# Reading the interface between a minibinder and a DUF899 protein

The target was a bacterial DUF899 family protein.

Target sequence: MKPTKIVAKDEWLTARQALLAEEKAFTKTRDALSAKRQQLPWVQIEKDYRFQSDDGEIGFGDLFGDNDQLLIYHFMYGPDWKEGCPSCSFWADNFNGTDVHLRAAGVALAAISNTSIKMINAYKSRMGWSFPWVSSMGGEFNRDFDVSFSEQEIERGEKVYNFGTLGFPSTEGPGISVFAKDDNGKVYHTYSTYARGLDMLNGAYHMIDLTPKGRASEKEHGNMHWLKRRDQYGG

Starting minibinder: MKKVFSARVGPLVVVVSKEGDRYRVSLFDEENPDVSGMFFMEYLYPEMERVLPHAVRFSYPGISLERLREILREARERLEAQ

Here is the predicted structure of the unmutated complex.
Amino acid sequence: MKPTKIVAKDEWLTARQALLAEEKAFTKTRDALSAKRQQLPWVQIEKDYRFQSDDGEIGFGDLFGDNDQLLIYHFMYGPDWKEGCPSCSFWADNFNGTDVHLRAAGVALAAISNTSIKMINAYKSRMGWSFPWVSSMGGEFNRDFDVSFSEQEIERGEKVYNFGTLGFPSTEGPGISVFAKDDNGKVYHTYSTYARGLDMLNGAYHMIDLTPKGRASEKEHGNMHWLKRRDQYGG
Amino acid sequence: MKKVFSARVGPLVVVVSKEGDRYRVSLFDEENPDVSGMFFMEYLYPEMERVLPHAVRFSYPGISLERLREILREARERLEAQ
């Protein structure tokens, strides 16, 4: 690795402080966007979505546990896939272990996938993850949230991902969806994000972005070209 | 070294590499980071050739399915030739 420029500490500090001013401006912009997300209107969930869990069939409201806010990770895992998606596995590694803190802050976390609960449980055990993860297979949930697609829809160019801005080239796609429950137990959809909107959930990439090389190799070799599932790096 | 195939078609750069018996595809558009962040997928070759061109044409309707399939076939040939 070759340095681009080597300077005395005082010169470095001057350059670093100039960048700090820009970082502070970005913090203000980020906080303003967070406020806008919190002001989005809500849409009532009227369908009786059902999921398979370790303990059998559960309803949508059960995913909240004792909390009135729910964050769902749409984890790509199709019914005939042998393993979960490697990219989604990378994301899950970044939020595994955060669920205890989220619950303390009044937020339930769960993953949902369009595959059998048996396959989910086996993969979850293999990866060592502790967050709740349930199956939507056989129901409408994944399609209603634009994260599962038929092969015919893909081939016709009809499937719409990321609010109509992208076609997705797989039968499963990733996302985050957020829900609230009112005092009467009614459930509302409040927020979803897809595509690059998921970047803010990947702590490892944020750490990489602080390093001198950042993601520079990915332009030449492809996005996440270095990535394997957590148990596959050592061969 | 890990071999990589890259080709430009209009504003889009298609980058393909091989991971075991699967192909990883990344798409880059210098003016559209949403496209760049979306198109990392692994496929067996027949699946890649069948589905990826349709997804690309959703965002880039001016790029023909046949041209996209030609690029993927060339990528396969180069990456399999070692």

Every structure and outcome described here was computed, and none came from a binding experiment.

## The binder's sheet and the surface around target Pro169

The first candidate carried Val4→Ile in a binder loop, and the modelled interface deteriorated. Both side chains rested against target His221, so the extra carbon found no new partner. Binder Phe58 gained target Glu158, but the contacts left the decline unexplained. The starting sequence remained the working design.

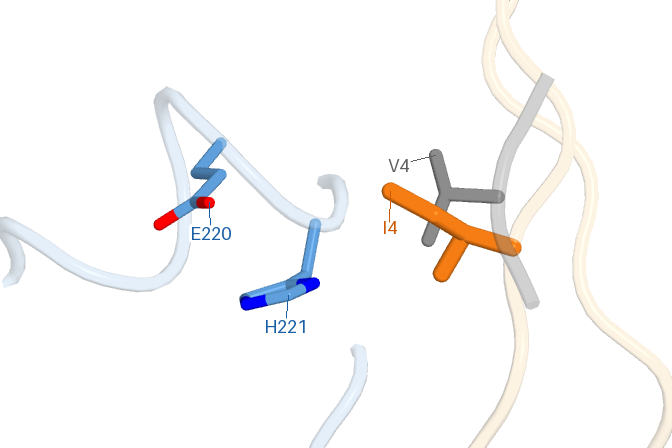
Val4→Ile beside target Glu220 and His221, with the old side chain gray, the new one orange and target residues blue. These views use one predicted model apiece and draw its polar contacts as dashes; the text goes by what most predictions agree on, which may be fewer bonds.

Ala55→Met, in the binder's first helix, also made the modelled interface deteriorate. Alanine touched target Pro169, while methionine reached Gly167 as well, and binder Phe58 again met target Glu158. A long, flexible side chain may have cost more to accommodate than it returned.

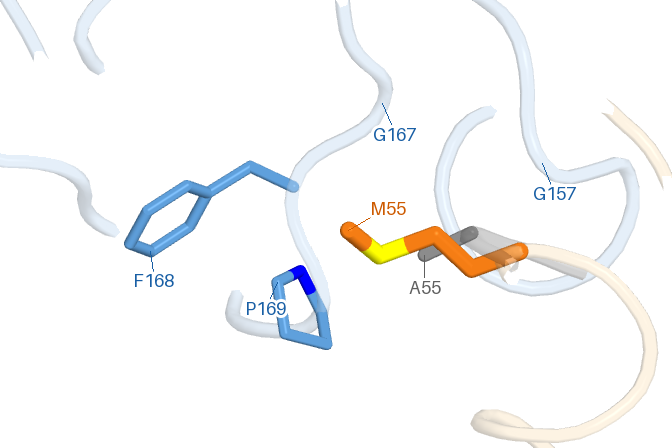
Ala55→Met with target Gly157, Gly167, Phe168 and Pro169.

With Met41→Val in the fourth strand, the modelled interface held about level. Valine kept target Pro169 and added Ser170, while binder Glu47 came near target Glu151. Repulsion between those acids may have offset any gain, and the working design kept methionine.

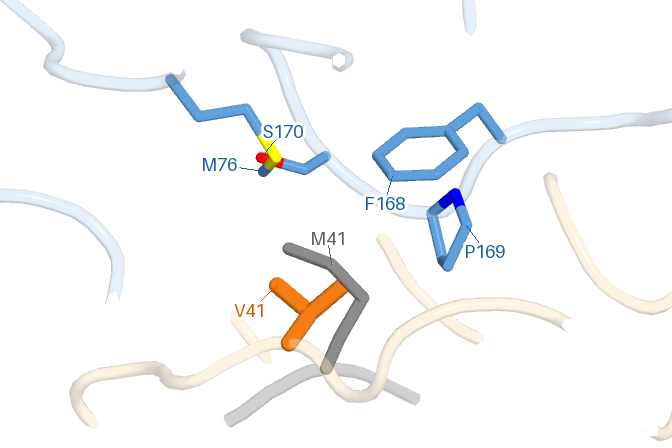
Met41→Val with target Met76, Phe168, Pro169 and Ser170.

Next came Ala55→Gln, under which the modelled interface deteriorated. Glutamine retained target Pro169, added Gly157 and Gly167, and hydrogen-bonded to the Ile154 backbone. That bond perhaps failed to repay the cost of fitting a larger, polar group into alanine's space.

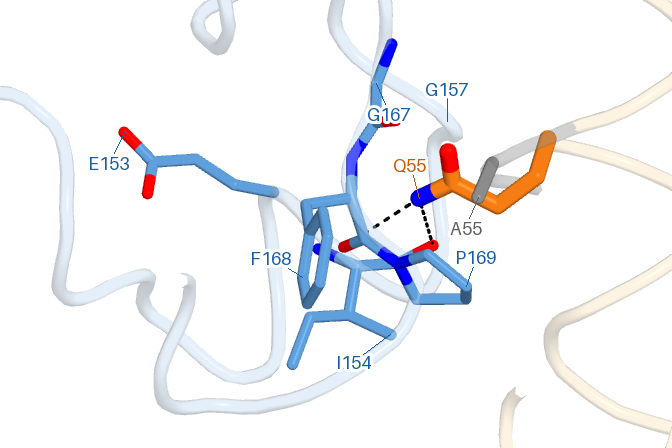
Ala55→Gln with target Ile154, Gly157, Gly167 and Pro169.

Val15→His, in the second strand, left the modelled interface essentially unchanged and was not adopted. Histidine lay against target His221 and Gly222 as valine had, suggesting some tolerance here, although binder Phe28 lost touch with target Asn223.

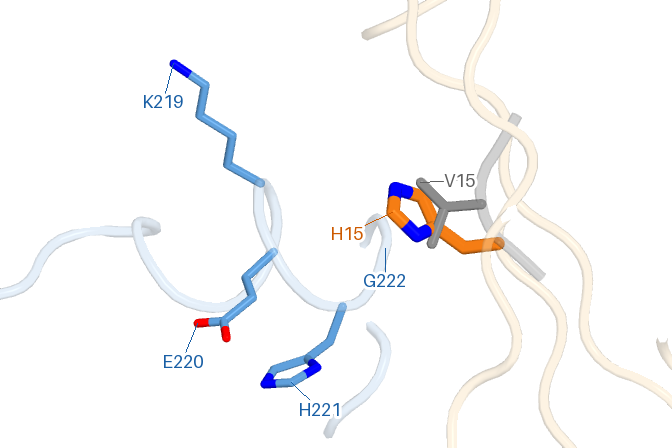
Val15→His with target Lys219 through Gly222.

After Phe58→Glu in the first helix, the modelled interface deteriorated. The ring had covered target Val160 and the loop from Gly164 to Gly167, whereas glutamate met only Gly157 and Lys159. A carboxylate was probably a poor substitute for a broad nonpolar face against this loop.

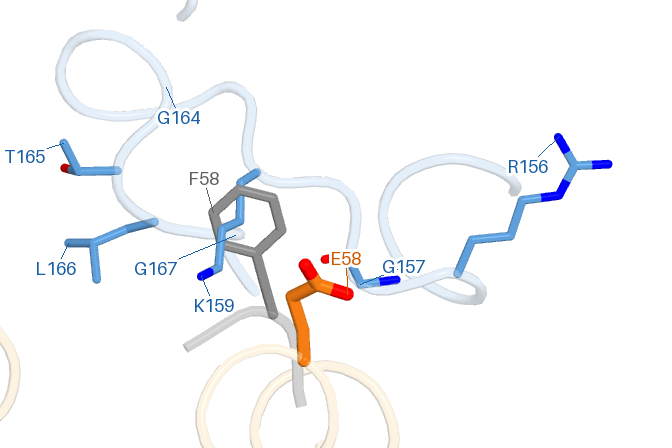
Phe58→Glu with target Gly157, Lys159 and Gly164 through Gly167.

The Ala55→Leu candidate likewise saw its modelled interface deteriorate. Leucine added target Gly167 to Pro169, and binder Asp34 met target Leu166. However, binder Arg24, Tyr43 and His54 lost their hydrogen bonds to the target backbone at Leu227, Pro169 and Glu155, respectively. The bulk may have nudged the whole binder out of position.

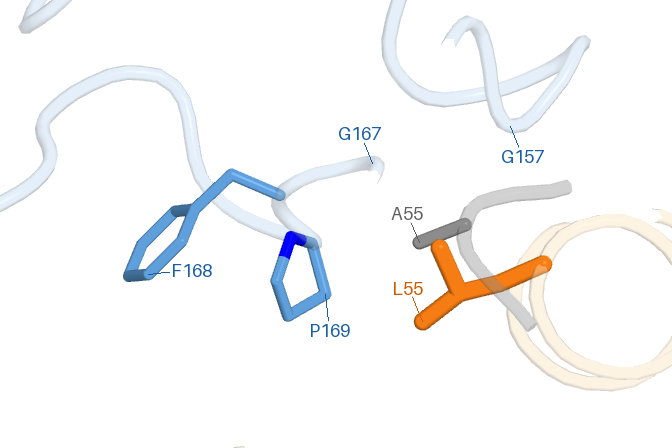
Ala55→Leu with target Gly157, Gly167, Phe168 and Pro169.

Leu52→Thr, a helical turn away, caused the modelled interface to deteriorate sharply. Leucine had leaned on target Pro169, and the threonine candidate could not be placed reliably. Threonine is shorter, more polar and less suited to helices, any of which could have mattered.

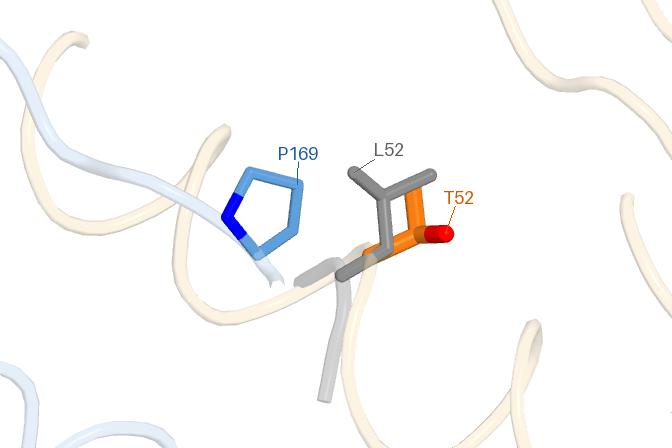
Leu52→Thr beside target Pro169.

With Leu52→Lys, the deterioration of the modelled interface was again severe. No dependable binding arrangement emerged to compare with leucine's contact at target Pro169. Since a short polar residue and a long charged one both fared badly, this position probably needed hydrophobic bulk.

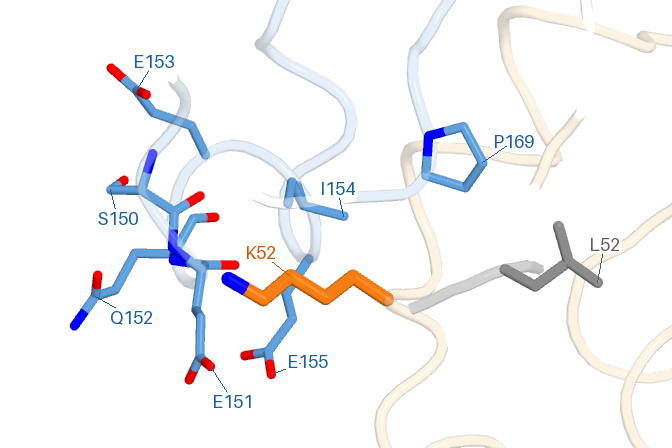
Leu52→Lys laid onto the working design's pose, with target Ser150 through Glu155 and Pro169.

Leu27→Val, in the third strand, made the modelled interface deteriorate. Leucine had no consistent target contact, yet the valine candidate's placement was uncertain. Contacts could not explain this, though the mutation may have disturbed the binder's own fold.

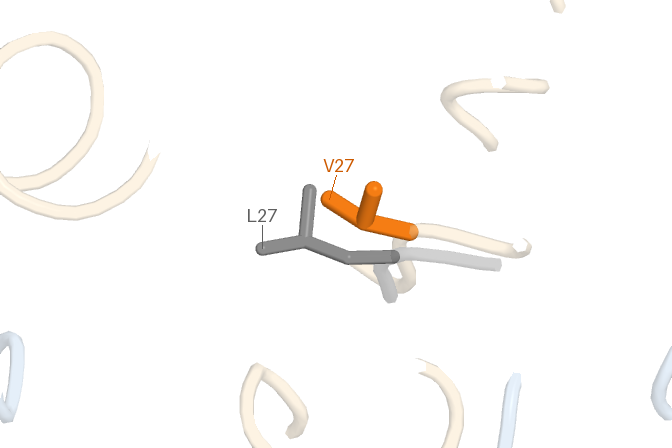
Leu27→Val, with no target residue near enough to draw.

When Ala55→Pro was tried, the modelled interface deteriorated steeply. Alanine's contact with target Pro169 gave way to a complex with no trustworthy arrangement. Proline lacks the backbone NH used in helical hydrogen bonding, so it plausibly distorted the helix.

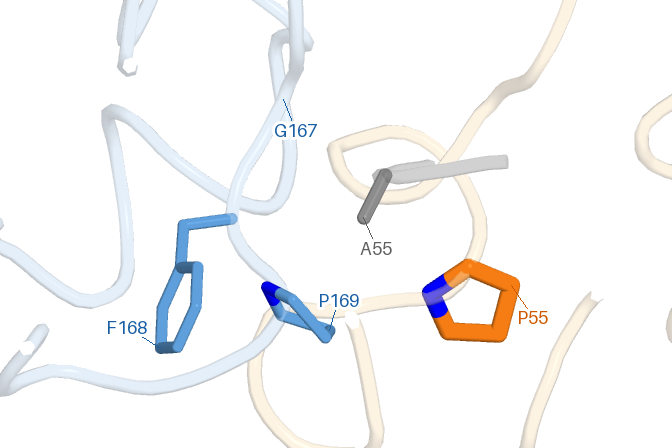
Ala55→Pro laid onto the working design's pose, with target Gly167, Phe168 and Pro169.

Met41→Phe made little difference to the modelled interface. The ring kept target Pro169 and also reached Phe168. Together with the valine result, this suggested that several hydrophobic shapes served about equally well. The working design was still the starting sequence.

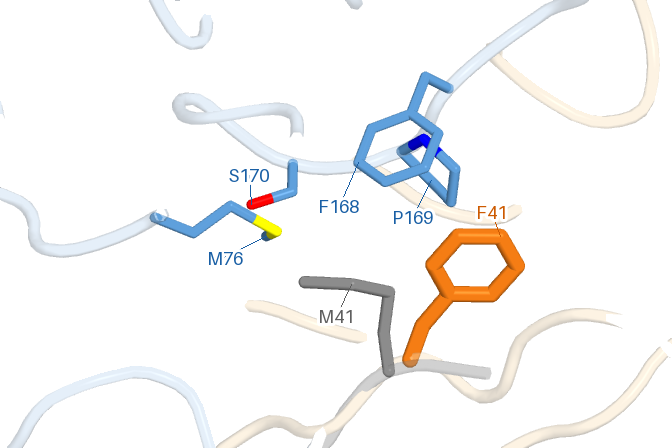
Met41→Phe with target Met76, Phe168, Pro169 and Ser170.

## The target helix around Glu151 and Ile154

With Val51→Leu in the binder's first helix, the modelled interface improved. Valine had touched only target Ile154, while leucine spanned Ile154 and Glu151. Elsewhere, binder Phe28 gained target Glu218 and binder Ala55 gained target Phe168, although binder Arg50 lost its salt bridge to target Glu155. Leucine's longer reach and greater preference for helices may both have helped. This candidate became the working design.

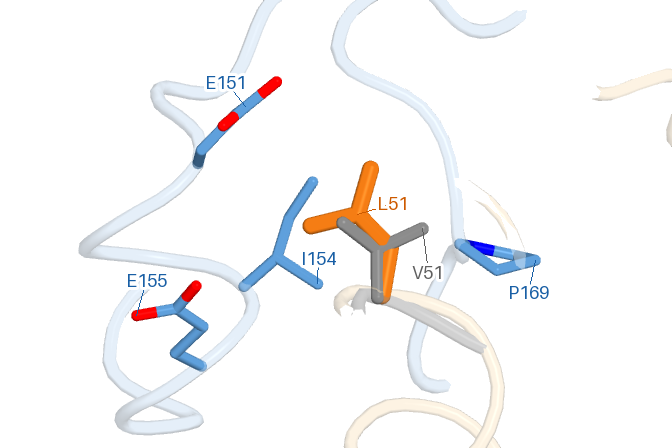
Val51→Leu with target Glu151, Ile154, Glu155 and Pro169.

On that background, the neighbouring Arg50→Lys left the modelled interface much as it was. Lysine preserved the salt bridge to target Glu151 and lay against Glu151 and Glu155, so either positive residue seemed adequate. More distant contacts were reshuffled: binder Phe40, for example, traded target Pro86 and Met224 for Pro169. Arginine was retained.

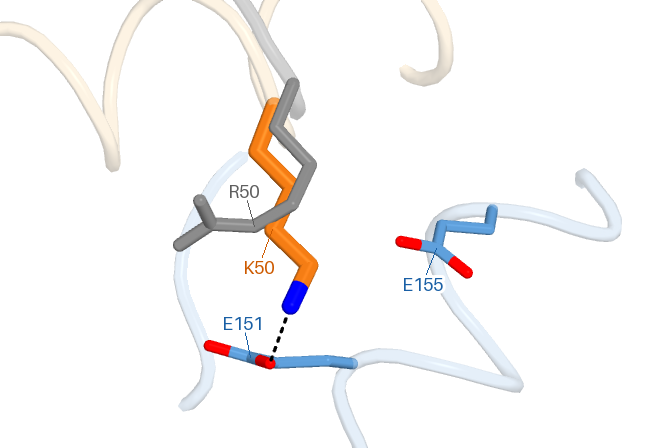
Arg50→Lys with target Glu151 and Glu155.

## The binder loop facing target Met224

The modelled interface held steady with Phe40→His. Phenylalanine had nestled among target Pro86, Met224 and Leu227, whereas histidine met Asn223 and Met224. Among other shifts, binder Glu42 formed a salt bridge with target Arg229, and binder Phe58 left target Gly164 and Thr165. Polar gains may have balanced the lost nonpolar contact, and the mutation was not carried forward.

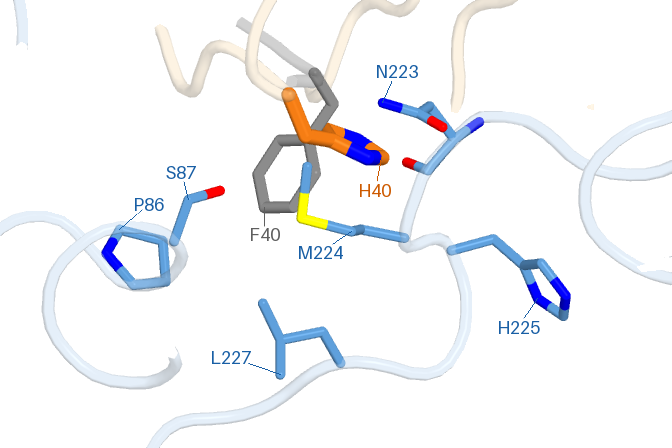
Phe40→His with target Pro86, Asn223, Met224 and Leu227.

## The binder helix along target Ile154 to Pro169

Ser59→Asn, in the first helix, improved the modelled interface. Serine had only grazed target Thr165, Leu166 and Gly167, but asparagine hydrogen-bonded to the Gly167 backbone. Glycine leaves its backbone accessible, and the longer amide apparently had the reach to use it. Binder Asp34 and His54 also gained target Leu166 and Ile154, respectively, while binder Phe58 gave up target Gly164 and Thr165. Asn59 joined Leu51 in the working design.

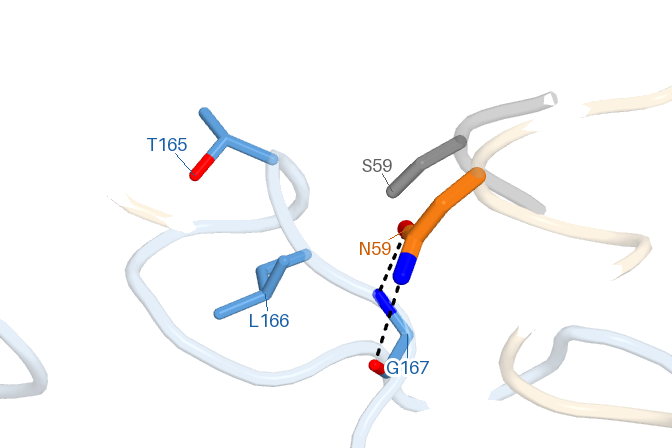
Ser59→Asn with target Thr165, Leu166 and Gly167.

His54→Arg, in the same helix, brought a large deterioration of the modelled interface. Histidine had contacted target Ile154 and Glu155; arginine kept only Glu155 and formed no salt bridge despite the opposite charges. The binder's loop contacts shifted too, with Met38 gaining target Pro174 and Ala195, Phe39 gaining target Leu166, and Phe40 losing target Leu227. The compact ring may have helped seat the helix, though these changes did not fully explain so large a decline.

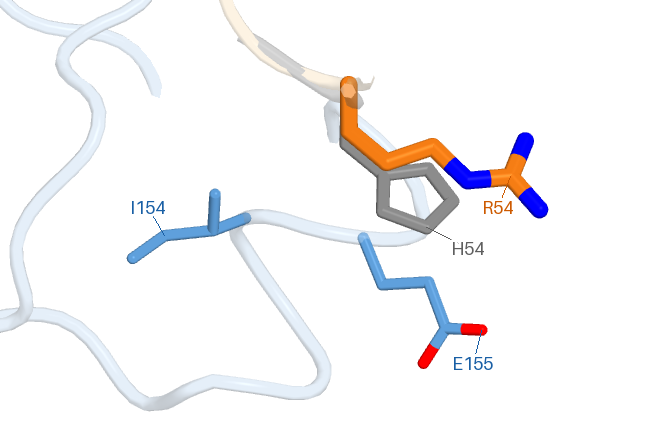
His54→Arg with target Ile154 and Glu155.

Ala55→Met was then retried alongside Leu51 and Asn59, and the modelled interface deteriorated again. Methionine touched target Gly167, Phe168 and Pro169, all of which alanine already reached. Binder Asn59 gained a hydrogen bond to the target Thr165 backbone and contact with Leu166, but binder Asp34 lost target Leu166, and binder Gly37 lost its backbone hydrogen bond to target Asn223. The added bulk seemed to rearrange nearby contacts without finding a partner of its own, and alanine stayed.

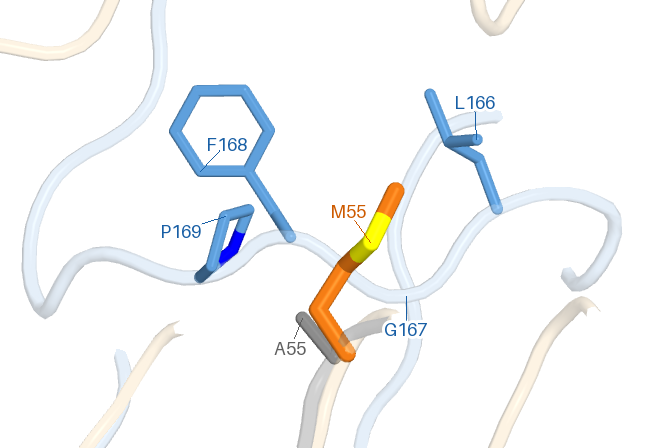
Ala55→Met with target Leu166, Gly167, Phe168 and Pro169.

## What this target wanted from a binder

The best design overall combined Val51→Leu and Ser59→Asn, and its modelled interface was confidently predicted and greatly improved over the start.

Final minibinder: MKKVFSARVGPLVVVVSKEGDRYRVSLFDEENPDVSGMFFMEYLYPEMERLLPHAVRFNYPGISLERLREILREARERLEAQ

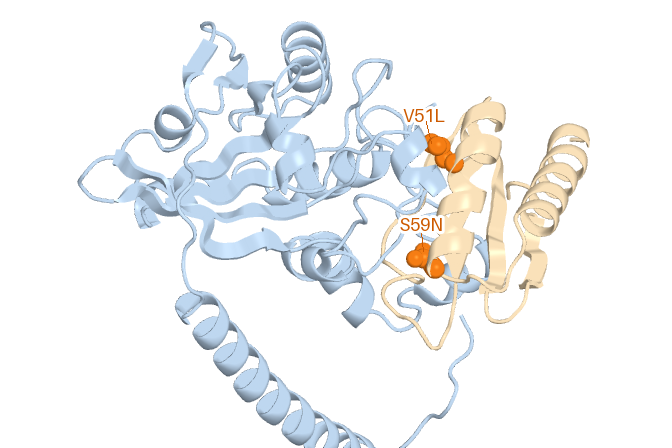
The final complex, with the target pale blue, the binder pale orange, and binder Leu51 and Asn59 as orange spheres.

The predictions favored a binder helix fitted closely against the target's Ile154 helix and Gly167–Pro169 loop. On the binder, that meant leucine at 51 for target Glu151 and Ile154, hydrophobic Leu52 and small Ala55 against target Pro169, and the His54 ring over target Ile154 and Glu155. Aromatic Phe58 covered the target loop, Asn59 bonded to its backbone, and either arginine or lysine at 50 paired with target Glu151.

A second patch joined the binder's sheet and adjoining loop to target Lys219 through Leu227. Binder Arg24 and Ser26 bonded to the target backbone there and Phe28 supplied nonpolar contact, while binder Met38 sat among target Trp91, Asp199, Tyr205 and Arg215. Those binder positions were never varied, so their preferences remained untested. The predictions tolerated histidine at binder position 15 or 40, and valine or phenylalanine at 41, without rewarding them.

They disfavored every larger residue tried at binder position 55, especially proline, along with threonine or lysine at 52, arginine at 54, glutamate at 58, isoleucine at 4 and valine at 27. Extra contacts alone were a poor guide: the predictions favored modest extensions at 51 and 59 while the helix residues around them stayed as they were.